User: A glycine sits at the edge of a strand in my target, a bacterial BFN domain-containing protein, right where a 66-residue minibinder is modelled to dock.

The target sequence is MRQTAIRSRINLSGVPMQEEIIEVKIQKLIGLSPNGAAVFLQCPEKTFVIFIGSYEGEALARALQAEETPRPLTHDLIRSILIGFNLEIRQLVISQIIDGAFCATLILKRCDSESDELDNEVRIDTRPSDAFVLSARLDFPIHVTREVLDNVEDLTNIADSHIQLPDPPDFPGLGTDSSDESAPG

The starting binder is NIEYEVLFLTEEEFRRLLSSLKELAENGNDDEEVDVSEIKDEESRRALIRIIRRLGVKVIIREEDQ

Computed backbone of the complex, before any changes:
Amino acid sequence: MRQTAIRSRINLSGVPMQEEIIEVKIQKLIGLSPNGAAVFLQCPEKTFVIFIGSYEGEALARALQAEETPRPLTHDLIRSILIGFNLEIRQLVISQIIDGAFCATLILKRCDSESDELDNEVRIDTRPSDAFVLSARLDFPIHVTREVLDNVEDLTNIADSHIQLPDPPDFPGLGTDSSDESAPG
Amino acid sequence: NIEYEVLFLTEEEFRRLLSSLKELAENGNDDEEVDVSEIKDEESRRALIRIIRRLGVKVIIREEDQ
Repeated sequence: MRQTAIRSRINLSGVPMQEEIIEVKIQKLIGLSPNGAAVFLQCPEKTFVIFIGSYEGEALARALQAEETPRPLTHDLIRSILIGFNLEIRQLVISQIIDGAFCATLILKRCDSESDELDNEVRIDTRPSDAFVLSARLDFPIHVTREVLDNVEDLTNIADSHIQLPDPPDFPGLGTDSSDESAPG
Repeated sequence: NIEYEVLFLTEEEFRRLLSSLKELAENGNDDEEVDVSEIKDEESRRALIRIIRRLGVKVIIREEDQ
């Protein structure tokens, strides 16, 4: 019973040391109008996609281009809270796929701690979309578990590494900013 | 630097496009056509064609209905 209970709680205590995690990078982001965005994640073994909402996709696009956003207060507030508690986000781990939805965990640690003790670690369940925006703004790595990587479709053959898209085409009335051109000064 | 491009496709349509492109890339079949004529917005259609070609998949792109 004790050994079975320990194995049963590995998933409840976060990412176990036995489970491999693999760093991934956001390779590209493709907006899907009117709804959604596709986030391509790449590691040496695979390229795969996670679909996110339109709002989070737009926020991520702005974060990846390092441009100012209409909502800089959200990540600034989070940064200020982390600083106030002497915490930093060490990584995001995308750990499971449940009913087609990706589950992710932010792993936080005290800024001045060199210990990897569990009592110095805070784990926060999150949606990948929110954490992607934070990762782009706060610059922490993204990892996936082996389980997740084994259960995603491999798109490496159609996502050539290092493909860079050109600038977005100019659309008449394109851009989030042009919708306000009727505003009086 | 990650550039952002917007397609006027639903998630479901995009998933189907990715699956079709993956199958074509894996099977090496250059005769498969991707019909983009149903995309009425010209700028989105051009952007999709650029993405397909930058993904490196060799497919025939059909831009007009017969």

Model: That is target Gly31, which pairs backbone to backbone with the binder's first strand. The binder's two helices meet a hydrophobic patch around target Phe40 and Phe51, and a loop carrying target Ile158. All structures and binding effects here are computed, not measured.

User: Comment on whether aspartate in place of the binder's Leu55 favours or disfavours binding.

Model: It is predicted to disfavour it. Leu55, on the second helix, rests against target Ile158, and the variant has no reliable docking. A charge probably suits that greasy contact poorly.

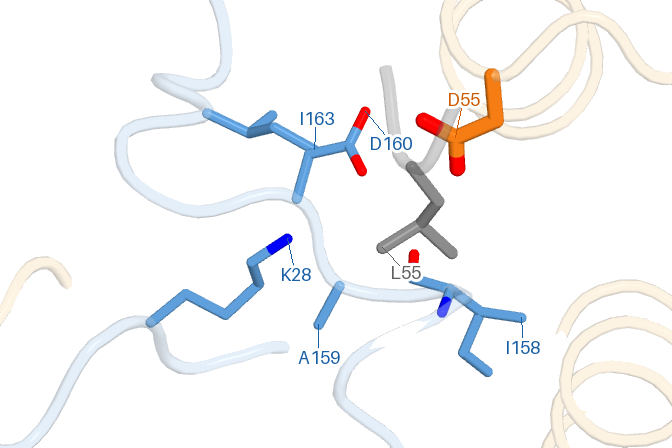
Aspartate in place of Leu55, overlaid on the earlier pose near target Ile158, with the old side chain gray, the new orange and target residues blue. Each close-up shows one of several predicted models, with close polar atoms joined by dashes; the text goes by what most predictions agree on, which may be fewer bonds.

User: Is binding lost with tyrosine in place of Leu7, alanine in place of Leu9 and threonine in place of Ser44?

Model: Yes, predicted binding declines, and the docking becomes uncertain. Leu7 covers target Ile30, and its backbone bonds to target Gly31 and Ser33. Leu9 also bonds to Ser33, while Ser44 makes no lasting contact. Disturbed strand pairing is a plausible cause.

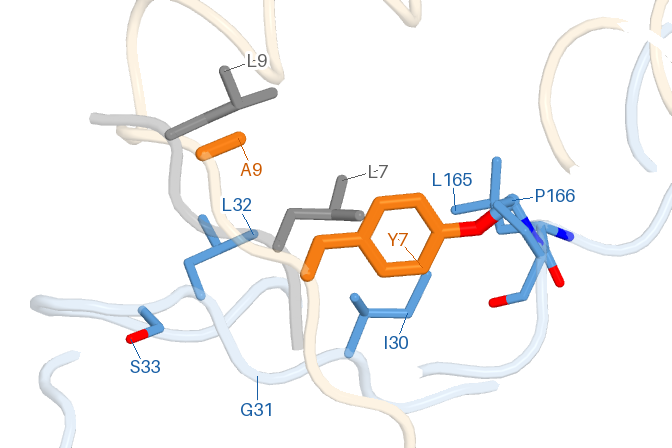
Tyrosine in place of Leu7 and alanine in place of Leu9, beside target Ile30 through Ser33.

User: What are lysine in place of Leu9, leucine in place of Glu11 and glutamine in place of Glu43 likely to do?

Model: Likely diminish binding sharply, with no dependable placement. Leu9 helps pair the strands, Glu11 leans on target Phe51, and Glu43 has no steady partner. The culprit can't be singled out.

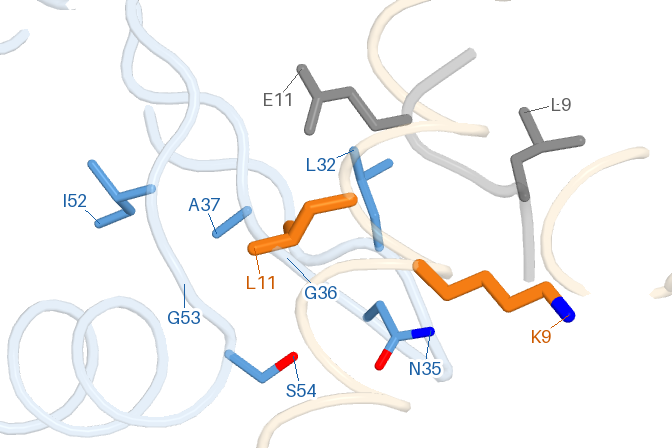
Lysine in place of Leu9 and leucine in place of Glu11, overlaid on the earlier pose near target Leu32 and Ile52.

User: Will a variant with alanine in place of Leu7, tryptophan in place of Leu21 and glycine in place of Ala25 bind worse?

Model: Yes, far worse in the prediction, and its position is unresolved. The original residues touch target Ile30, Ile158 and Asn157, respectively. Alanine offers less surface, tryptophan may crowd the loop, and glycine tends to loosen helices.

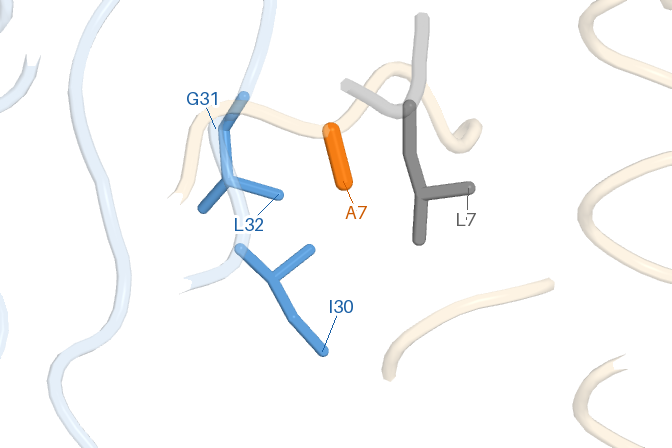
Alanine in place of Leu7, overlaid on the earlier pose beside target Ile30, Gly31 and Leu32.

User: Comment on threonine in place of Leu7 with leucine in place of Glu26.

Model: They are predicted to disfavour binding strongly, leaving no trustworthy pose. Glu26 only grazes target Asn157, so suspicion falls on the small, polar threonine covering target Ile30 less well than leucine.

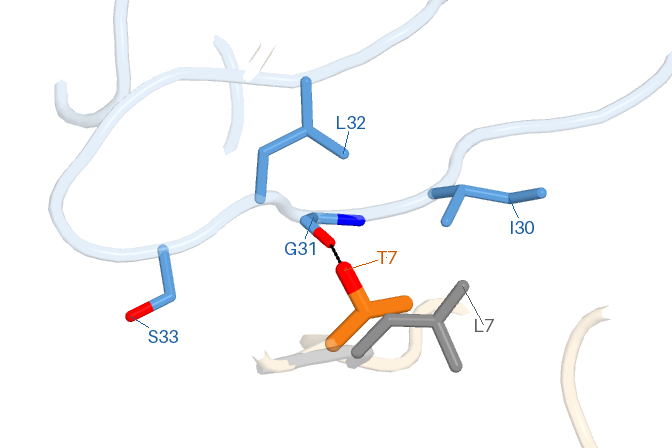
Threonine in place of Leu7, beside target Ile30 through Ser33.

User: Is binding lost with arginine in place of Leu18?

Model: Yes, predicted binding falls steeply, and no docking is convincing. Leu18 reaches from the first helix to target Phe40. That aromatic patch probably can't accommodate a long, charged side chain.

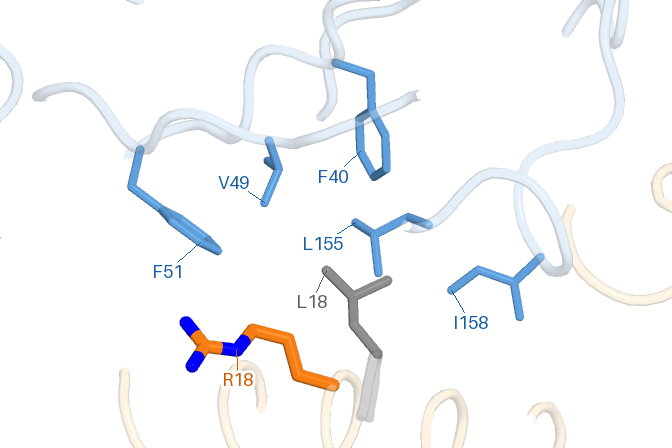
Arginine in place of Leu18, overlaid on the earlier pose near target Phe40 and Phe51.

User: What's glutamine in place of Glu3, plus aspartate in place of Leu55, likely to do?

Model: Likely diminish binding, again with uncertain docking. Glu3 only brushes target Leu29 and Gln65, and neutralising it doesn't rescue the aspartate.

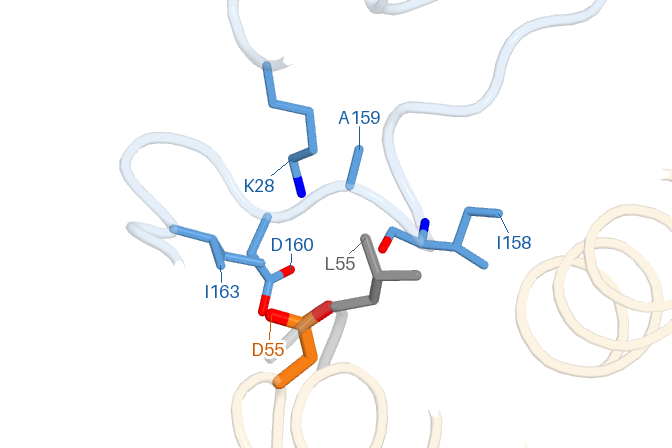
Aspartate in place of Leu55, overlaid on the earlier pose near target Lys28 and Ile158.

User: Will glutamate in place of Phe8 and tryptophan in place of Ile51 make it bind worse?

Model: No, better by prediction, so this becomes the best design so far. Ile51 hardly reaches target Leu165, whereas Trp51 lies against target Ile30, as does binder Phe14 once the binder resettles. Glu8 gives up most of Phe8's contact with target Ser33. Fuller burial of Ile30 may explain the gain, though neither mutation is tested alone.

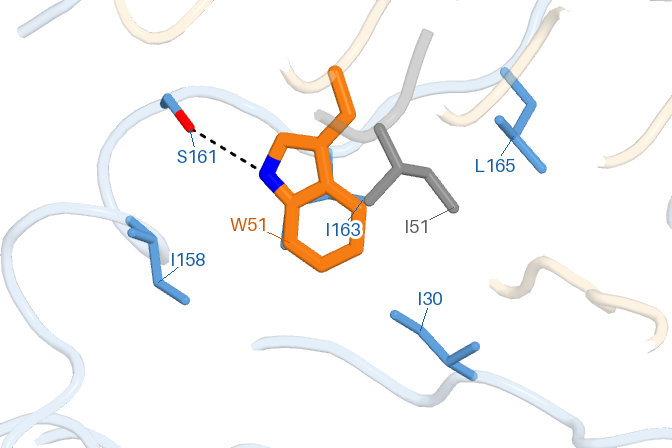
Tryptophan in place of Ile51, among target Ile30, Ile158 and Ile163.

User: Comment on leucine in place of Phe14 with methionine in place of Leu21.

Model: They disfavour predicted binding. Phe14 spans target Ile30, Leu32, Ala38, Phe40 and Phe51, but leucine keeps only Leu32 and Phe51. Met21 still meets target Ile158, and binder Leu18 picks up target Leu155 as the binder moves. Losing the broad ring is the likelier cause.

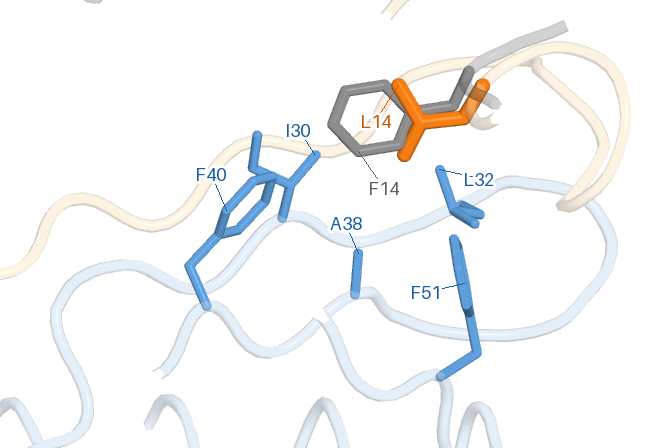
Leucine in place of Phe14, among target Leu32, Phe40 and Phe51.

User: Is binding lost with leucine in place of Tyr4?

Model: No, it's predicted to be roughly preserved, and the best design so far keeps tyrosine. In a shifted pose, leucine holds target Leu29 and trades Gly31 and Ala61 for Gln65 and Phe171, while binder Glu3 reaches target Lys28. The ring seems dispensable.

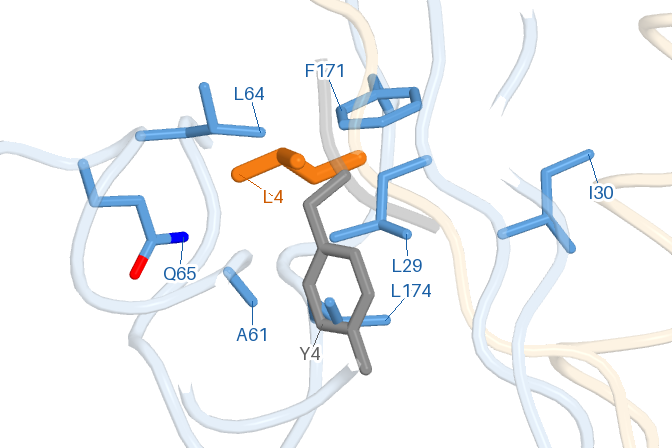
Leucine in place of Tyr4, near target Leu29, Ala61 and Gln65.

User: What are methionine in place of Glu3, serine in place of Leu7 and isoleucine in place of Lys22 likely to do?

Model: Likely diminish binding greatly, with no credible docking. Glu3 pairs with the backbone of target Leu29. Serine offers target Ile30 little cover, and isoleucine can't reproduce Lys22's salt bridge to target Glu153 or its bond to the Asp154 backbone. Any of these could matter.

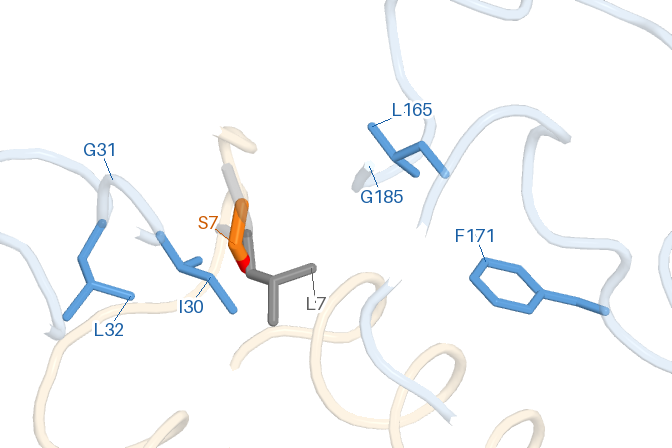
Serine in place of Leu7, near target Ile30, Gly31 and Leu32.

User: Will tryptophan in place of Glu5, leucine in place of Glu8 and aspartate in place of Ala47 make it bind worse?

Model: Yes, it's predicted to be worse. The binder repositions, Trp5 adds contact with target Ile30 and a backbone bond to Leu29, and Leu8 settles against target Ser33. Position 47 stays without a steady partner. These contacts don't explain the decline.

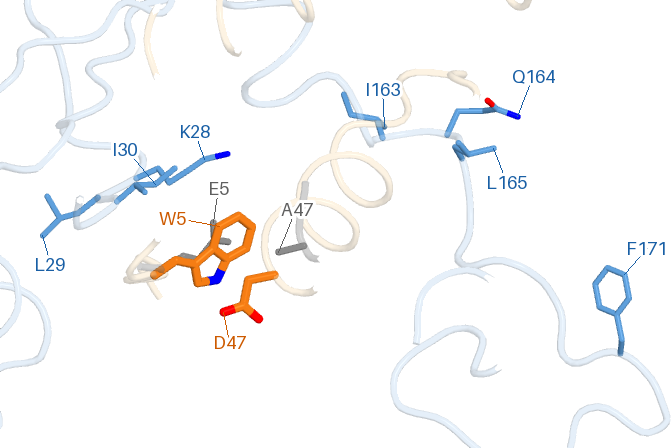
Tryptophan in place of Glu5 and aspartate in place of Ala47, with target Leu29, Ile30 and Ile163.

User: Comment on lysine in place of Glu5 with tryptophan in place of Arg15.

Model: They are expected to disfavour binding. Lys5 keeps the backbone bond to target Gly31, and Trp15 adds target Glu153 to the Phe51 contact. But the binder slides: despite new contacts elsewhere, Ile2 leaves target Lys28, Phe14 leaves target Ile30, and Lys22 loses its bond to target Asp154. Those losses may outweigh the gains.

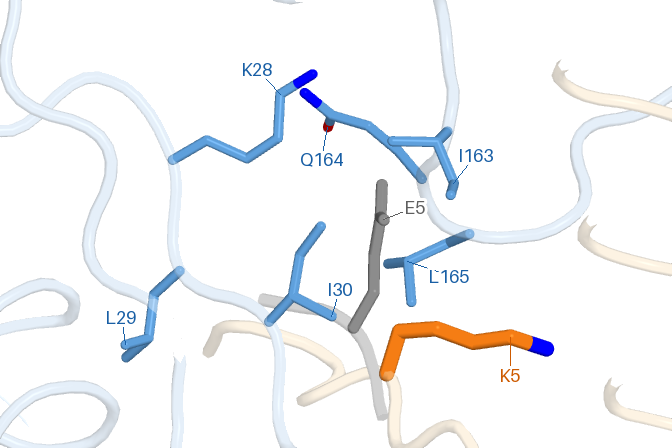
Lysine in place of Glu5, near target Lys28, Ile30 and Gln164.

User: Is binding lost with valine in place of Ile2, leucine in place of Tyr4 and leucine in place of Val57?

Model: No, the prediction shows a gain, and all three enter the best design so far. Val2 adds target Gln27 to its hold on Ile26, Lys28 and Leu64. Leu4 meets target Leu29 and Gln65, and binder Glu3 gains a backbone bond to Gln27, extending the pairing. Leu57 has no steady target contact. Since Leu4 alone is neutral, the gain presumably needs at least one of the others.

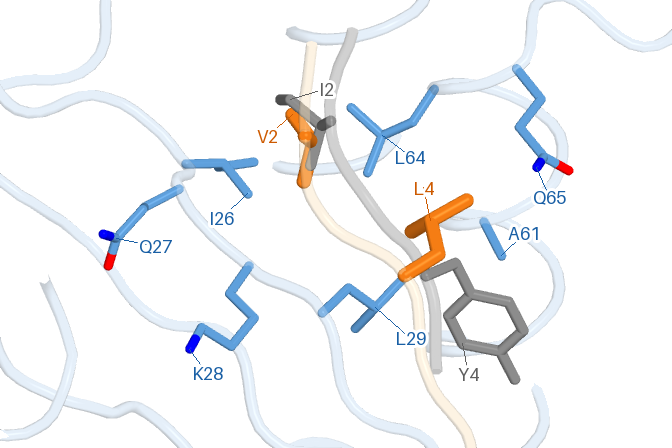
Valine in place of Ile2 and leucine in place of Tyr4, along target Ile26 through Leu29.

User: What are serine in place of Asn1, valine in place of Leu4 and phenylalanine in place of Arg54 likely to do?

Model: Likely diminish binding severely. Ser1 drops a faint contact with target Gln27, Val4 loses target Gln65, and Phe54 leaves target Ser161, merely skimming Lys28. Binder Leu18 and Trp51 also lose their links to target Ile158, and Lys22 its packing against target Glu153, suggesting a looser grip on that loop.

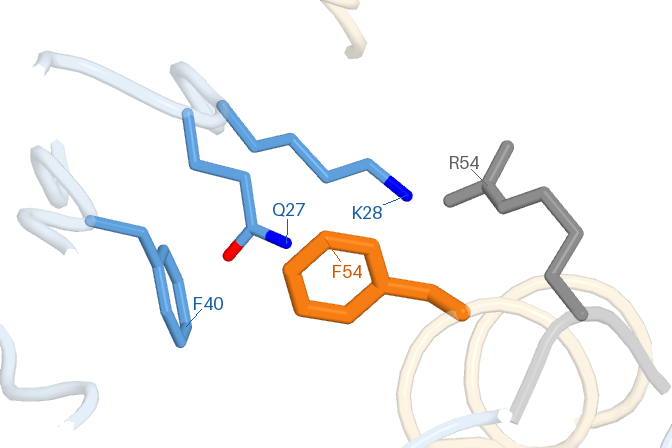
Phenylalanine in place of Arg54, with the old binder overlaid on the new pose, near target Gln27 and Lys28.

User: Will methionine in place of Leu9 and valine in place of Leu55 make it bind worse?

Model: Yes, worse as modelled. Met9 keeps the backbone bond to target Ser33, but Val55 only grazes target Ile158. Binder Trp51 gains packing on Ile158 while Leu18 loses it, and Glu8 leaves Ser33. Valine may be too short here.

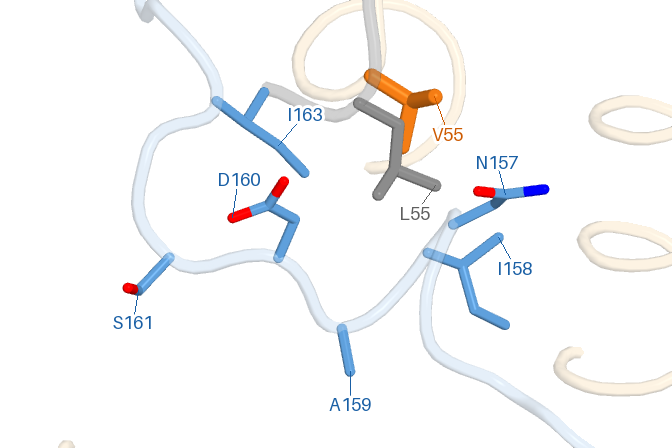
Valine in place of Leu55, near target Asn157, Ile158 and Ile163.

User: Comment on methionine in place of Leu21 alone.

Model: It strongly favours predicted binding and is kept. Both residues lie against target Ile158, so the contacts don't explain the size of the gain, though flexible methionine may fit more snugly. This supports suspecting Leu14 in the earlier pairing, although the surrounding design has changed.

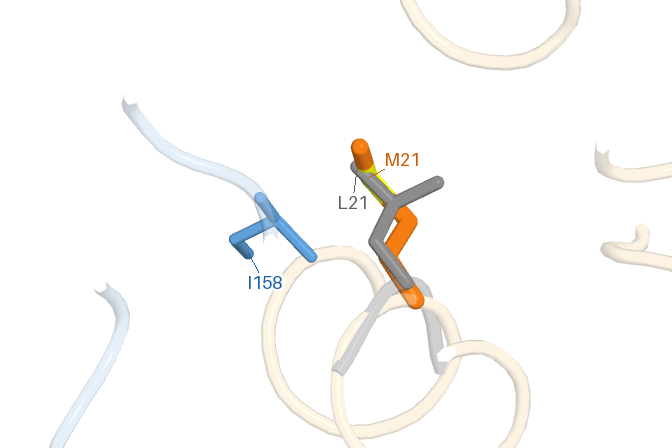
Methionine in place of Leu21, beside target Ile158.

User: Which design is best overall, and what does this target want?

Model: The best carries Val2, Leu4, Glu8, Met21, Trp51 and Leu57. It has a confidently modelled interface and is predicted to bind far better than the start.

Its sequence is NVELEVLELTEEEFRRLLSSMKELAENGNDDEEVDVSEIKDEESRRALIRWIRRLGLKVIIREEDQ

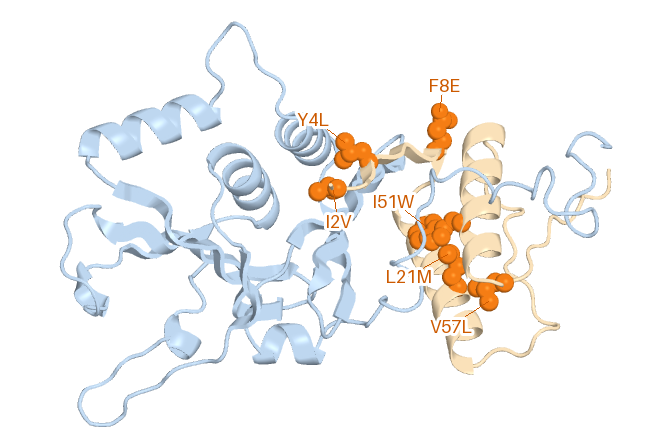
The final complex, with the target pale blue, the binder pale orange and the changed side chains as orange spheres.

The predictions favour a binder strand whose positions 3, 5, 7 and 9 pair with the target backbone from Gln27 to Ser33, with aliphatic side chains at 2 and 4. They favour Leu7 and a bulky Trp51 over target Ile30, aromatic Phe14 and hydrophobic Leu18 at target Phe40, and Met21 and Leu55 around target Ile158. At the rim, the best design keeps binder Glu3 salt-bridged to target Lys28, Lys22 by target Glu153 and Asp154, and Arg54 by target Leu165 and Pro166.

The clearest thing to avoid is charge at binder position 18 or 55. Replacing Leu7 or shrinking Phe14 or Leu55 also looks unfavourable, though that evidence comes from combined mutations.